# A nanobody against a Bacteroidales antibiotic biosynthesis monooxygenase

The starting design was a 121-residue nanobody (VHH), set against an antibiotic biosynthesis monooxygenase from Bacteroidales. All structures and binding outcomes here were computed, not measured. Numbering is sequential along each chain, not by an antibody scheme.

Target: MVRLNVSLITETEENAKKLEEVATELVAFSLRDKGCIDYDLYRSKTNNDRFLIIETWNSEEDLKAHSESDHFKRLVPEMEKLSKMTLEKFNF

Starting design: QVQLVESGGGLVQAGGSLRLSCTASGYISGINRMAWYRQAPGKERELVAAILLFGYAKYADSVKGRFTISRDNTKNTVSLQMDSLKPEDTAVYYCNAGVARGPFSPDDDFWGQGTQVTVSS

The nanobody gripped with two loops. CDR2 residues 52 to 56 gathered around the target's helical E80, with backbone hydrogen bonds, while F54 lay against target F72, V76, M85 and L87. In CDR3, F104 rested on target S7, I9 and R50, and S105 and D107 held target K84 by a backbone hydrogen bond and a salt bridge. Each step mutated the running best, initially this design.

## Step 1: F54M+G55A

The predicted effect of F54M+G55A on binding was unfavorable. No reliable pose emerged. Losing the ring on the target's hydrophobic patch or restricting the glycine backbone beside target E80 could each have been responsible.

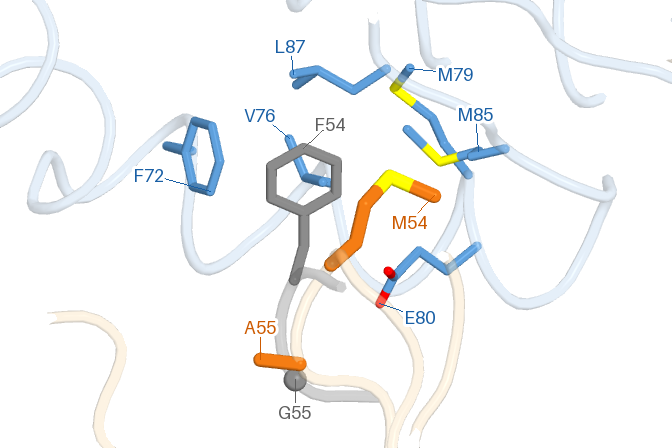
F54M+G55A on the earlier pose near target F72, V76 and E80, with old side chains gray, new ones orange and target residues blue. In every panel, a dashed line is a polar contact in that particular model; the text goes by what most predictions agree on, which may be fewer bonds.

## Step 2: N32Q+L53F+F54W+G55W

Once N32Q+L53F+F54W+G55W was made, the modelled interaction strengthened, giving a new running best. In CDR1, the longer Q32 packed on target T86 and hydrogen-bonded to the L87 backbone, where asparagine had only grazed the strand. F53 covered target M85 and L87, W54 moved to L4 and L87, and W55 took over F72 and V76. Broader aromatic coverage plausibly outweighed the lost backbone bonds to target E80, though no mutation was isolated.

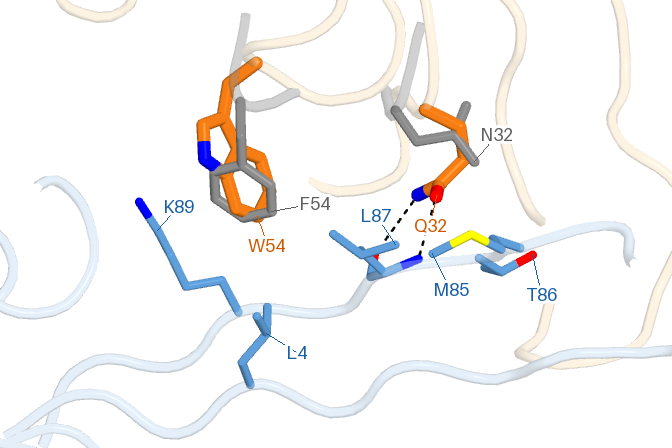
F54W and N32Q near target L4, T86 and L87, with the old binder laid onto the new pose.

## Step 3: S29F+W54F+W55G+F104Y

The binder with S29F+W54F+W55G+F104Y was a weaker predicted hit than the running best. The pose shifted: F54 returned to its original patch and G55 lost steady contact. F29 gained target T86 and E88, and Y104 hydrogen-bonded to target D49, but these gains apparently did not repay the loss of both tryptophans.

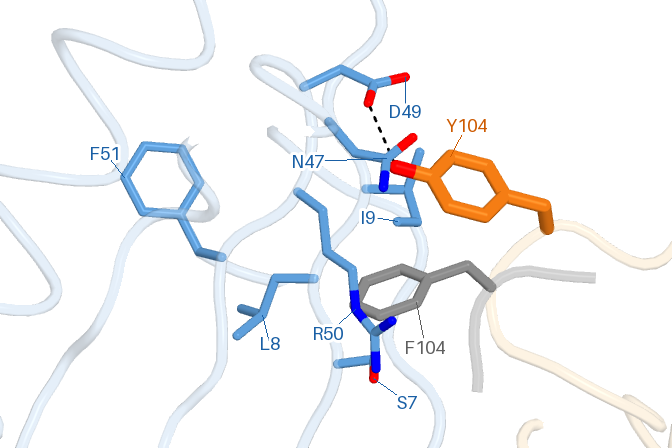
F104Y near target I9, N47, D49 and R50.

## Step 4: P103D

The affinity computed for P103D trailed far behind that of the running best, with no convincing pose. This CDR3 proline had only brushed target S7, T86 and E88. Its ring may have shaped the loop, and aspartate may also have been repelled by E88.

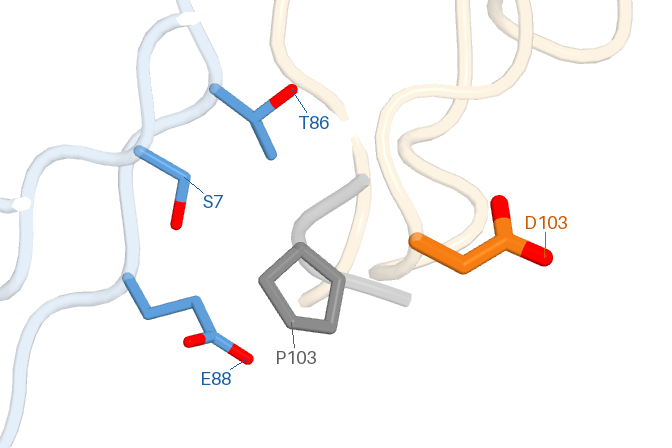
P103D on the earlier pose near target S7, T86 and E88.

## Step 5: F104I+D107G

For F104I+D107G, the prediction was strongly unfavorable. The pair removed the ring lying on target S7, L8, I9 and R50 along with the salt bridge to K84, and no dependable pose remained. Glycine might also have loosened CDR3.

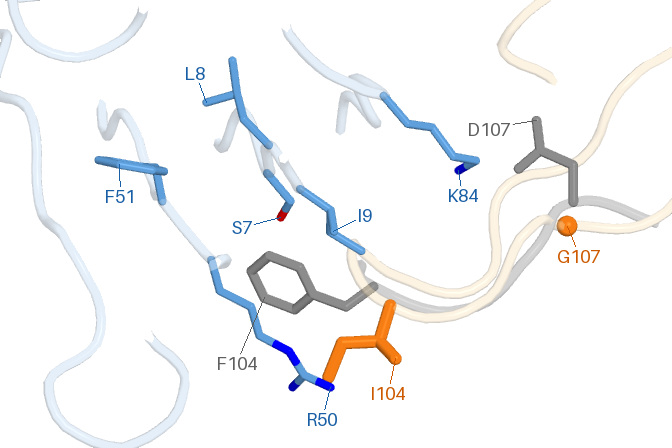
F104I+D107G on the earlier pose near target I9, R50 and K84.

## Step 6: F53I+W55G

F53I+W55G undermined the predicted interaction. The binder gave up its rings against target M85 and L87 and against F72 and V76, and its placement became uncertain. Smaller residues probably left that greasy surface poorly covered.

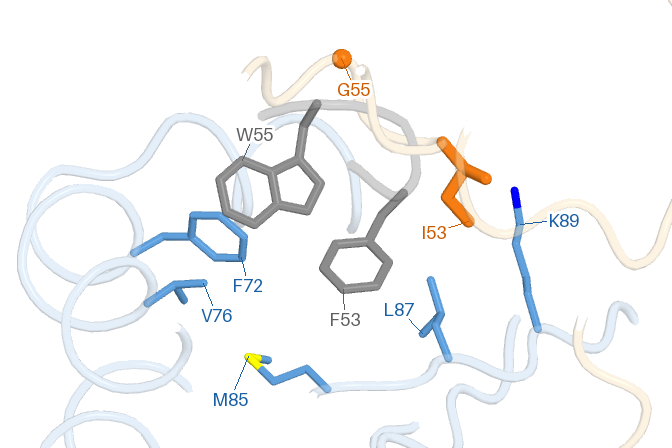
F53I+W55G near target F72, V76, M85 and L87.

## Step 7: I28T+G30R

With I28T+G30R, the binder was a stronger predicted hit and became the running best. Position 28 made no steady contact before or after, whereas R30 supplied a salt bridge to target E88 that glycine could not. Binder S29 now paired backbone to backbone with target K89 and packed on F90. Anchoring CDR1 along this strand seemingly outweighed losing D107's bridge to target K84.

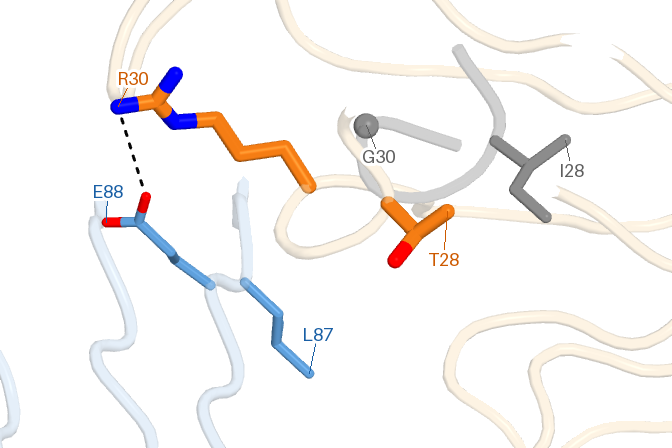
I28T+G30R near target L87 and E88.

## Step 8: F104T

The expected affinity with F104T about equalled that of the running best, which was retained. Threonine only skimmed target I9, R50 and K84, where phenylalanine had packed on S7, I9 and R50. The ring thus appeared dispensable in this background.

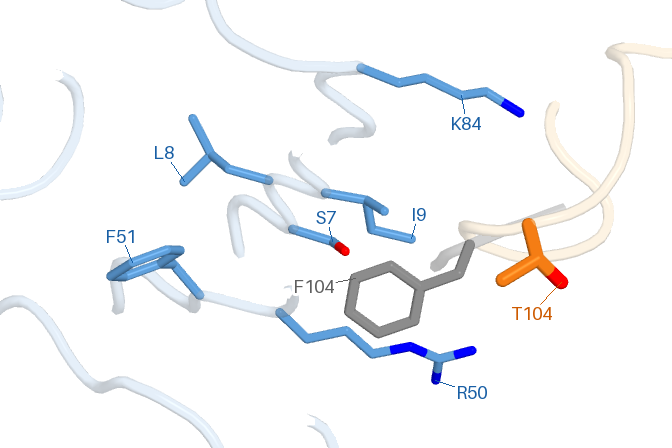
F104T near target S7, I9, R50 and K84.

## Step 9: L52K+Y56T

L52K+Y56T was judged favorable for predicted binding and was carried forward. Y56 had packed on and hydrogen-bonded to target E80; T56 let go, while K52 formed a salt bridge to it from a previously idle position. A charged partner may suit this glutamate better, although binder F53 also gained target L4, and W54 gained S67.

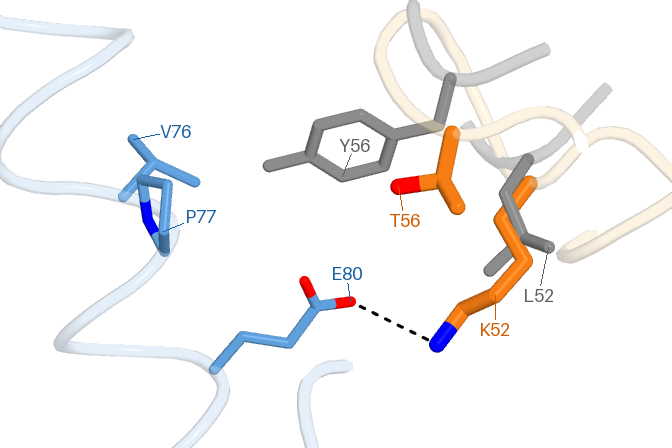
L52K+Y56T near target V76, P77 and E80.

## Step 10: F53Y

After F53Y, the modelled interaction remained about as strong as in the running best, which stood. Tyrosine kept target L87 but left L4, and K52's bridge to target E80 disappeared. The contacts do not explain why these losses cost so little.

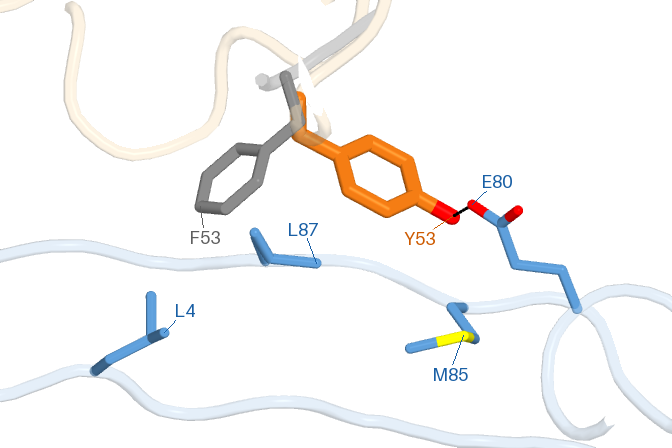
F53Y near target L4, E80, M85 and L87.

## Step 11: S29L

S29L gave a weaker predicted hit than the running best. Leucine packed on target E88 and F90 but lost serine's hydrogen bonds to the K89 backbone, and D107's renewed bridge to target K84 did not compensate. A small polar residue seems to fit this strand better.

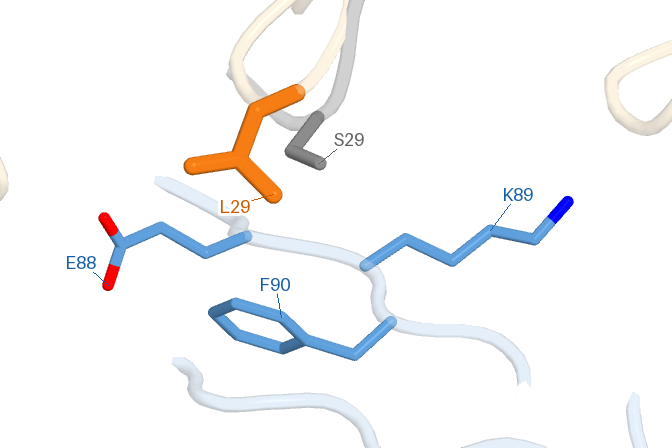
S29L near target E88, K89 and F90.

## Step 12: Q32F+P103T

The computed affinity with Q32F+P103T fell far below that of the running best. No trustworthy pose was found. Phenylalanine could not reproduce glutamine's hydrogen bond to the target's L87 backbone, and threonine lacked proline's rigidity; either might have mattered.

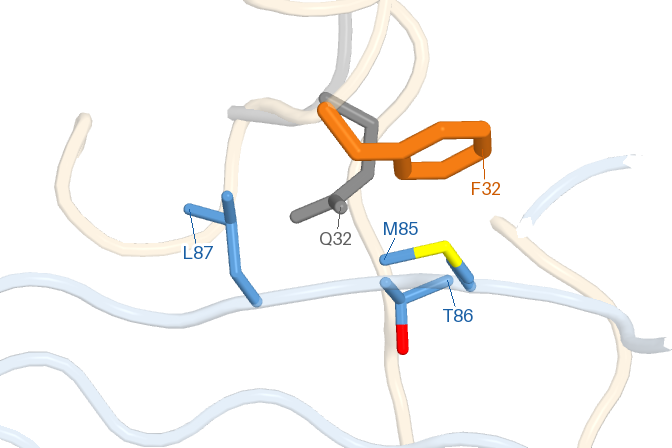
Q32F near target M85, T86 and L87.

## Step 13: G102N

The computed verdict on G102N was favorable, making it the running best. Glycine had grazed target T86, and asparagine made no steady contact, so any benefit was probably indirect, perhaps through CDR3 shape. Binder P103 replaced F104 against target S7, F53 traded target L4 for M85, and W54 hydrogen-bonded to target S67, while S29 lost a bond to target K89.

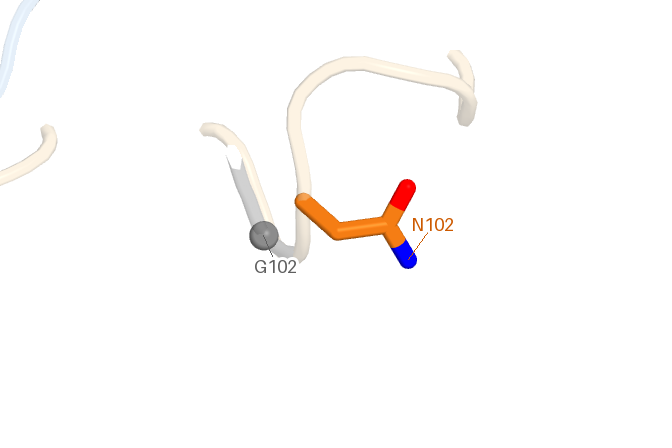
G102N, with no target residue close enough to be drawn.

## Step 14: P103L

Once P103L was introduced, the predicted interaction weakened. Proline had packed on target S7 and I9, its backbone bonded to K84; leucine bonded to S7 and leaned onto T86 and E88 instead. Binder K52 and W54 also lost their polar links to target E80 and S67, suggesting that proline helped position the whole binder.

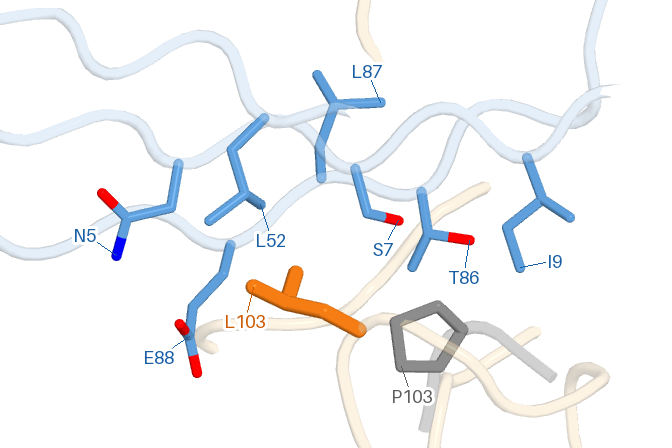
P103L near target S7, I9, T86 and E88.

## Step 15: F53Y

In this background, the binder with F53Y was a weaker predicted hit. Tyrosine kept target L87 but lost M85, W54 lost its bond to target S67, and W55 left target F72 and L87. The hydroxyl, tolerated earlier, may have disturbed the aromatic cluster in its newer arrangement.

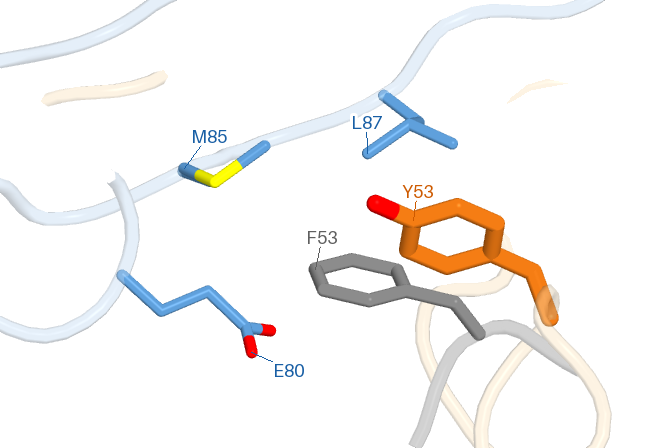
F53Y near target E80, M85 and L87.

## Step 16: S29T+P106Y

The affinity predicted for S29T+P106Y lagged far behind that of the running best. T29 kept the backbone pairing with target K89, and Y106 packed on target K84, which proline had scarcely reached. Binder P103, however, lost target S7 and K84. CDR3 may have been distorted, but the contacts hardly explain so large a drop.

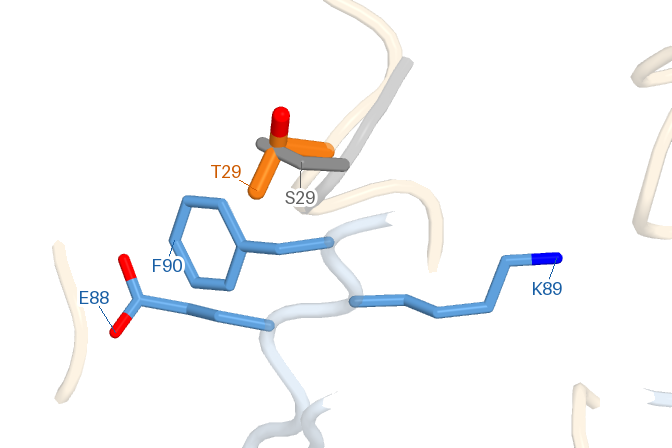
S29T near target E88, K89 and F90.

## Step 17: Y27G+F53Y

Y27G+F53Y was predicted to be unfavorable for binding. G27 gave up a faint contact with target E88, and Y53 exchanged target M85 for a hydrogen bond to K89. W54 again lost its bond to target S67, W55 left target L87, and S29 left target F90. The new polar contact apparently could not offset this disruption.

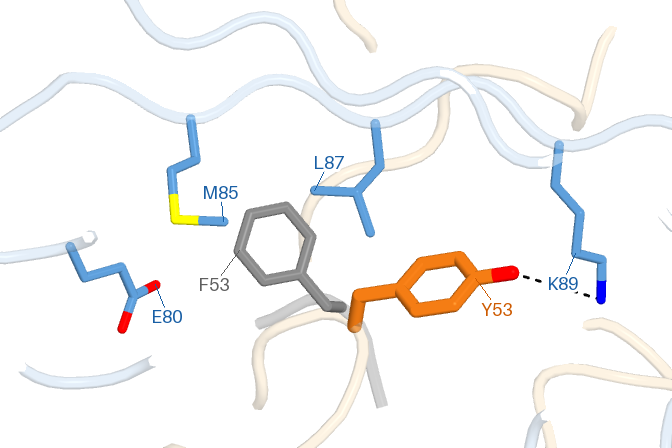
F53Y near target M85, L87 and K89.

## Step 18: Q32S

With Q32S, the modelled interaction was severely undermined and no credible pose remained. Serine was presumably too short to pack on target T86 and reach the L87 backbone as glutamine had.

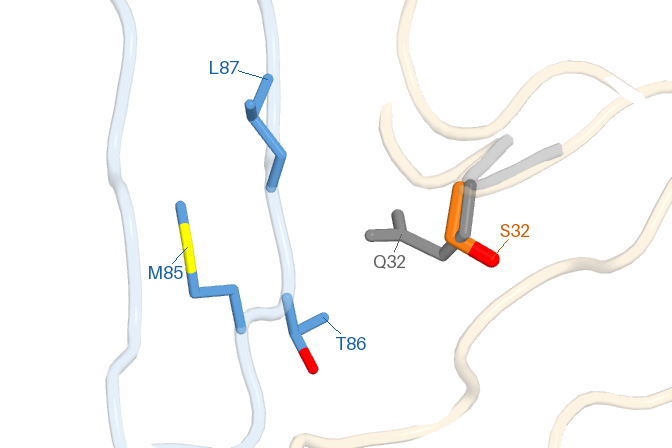
Q32S near target M85, T86 and L87.

## The final design and what the target favors

The best design overall came from step 13 and carried I28T+G30R+N32Q+L52K+L53F+F54W+G55W+Y56T+G102N. Its predicted binding was far better than the start's, with a confidently modelled interface.

Final design: QVQLVESGGGLVQAGGSLRLSCTASGYTSRIQRMAWYRQAPGKERELVAAIKFWWTAKYADSVKGRFTISRDNTKNTVSLQMDSLKPEDTAVYYCNAGVARNPFSPDDDFWGQGTQVTVSS

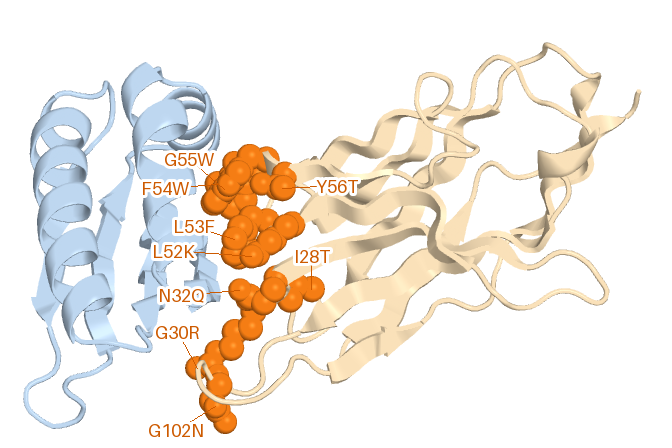
The final complex, with the target pale blue, the binder pale orange and side chains that differ from the start as orange spheres.

The predictions favor an aromatic CDR2 over the target's hydrophobic patch: F53 on M85 and L87, W54 on L63, S67 and L87, and W55 on F72, V76 and L87. Along the neighboring target strand they favor a polar CDR1, with small S29 pairing with K89 and long Q32 reaching the L87 backbone. Positive side chains at binder positions 30 and 52 suit target E88 and E80, though each arrived with another mutation. In CDR3 they favor asparagine at 102 and proline at 103, the latter against target S7 and I9, while the ring at 104 appeared optional.

They argue against shrinking the CDR2 aromatics, adding a hydroxyl at 53, enlarging S29, shortening Q32 or replacing P103. On this target, new local contacts rarely improved predicted binding when they came at the expense of that arrangement.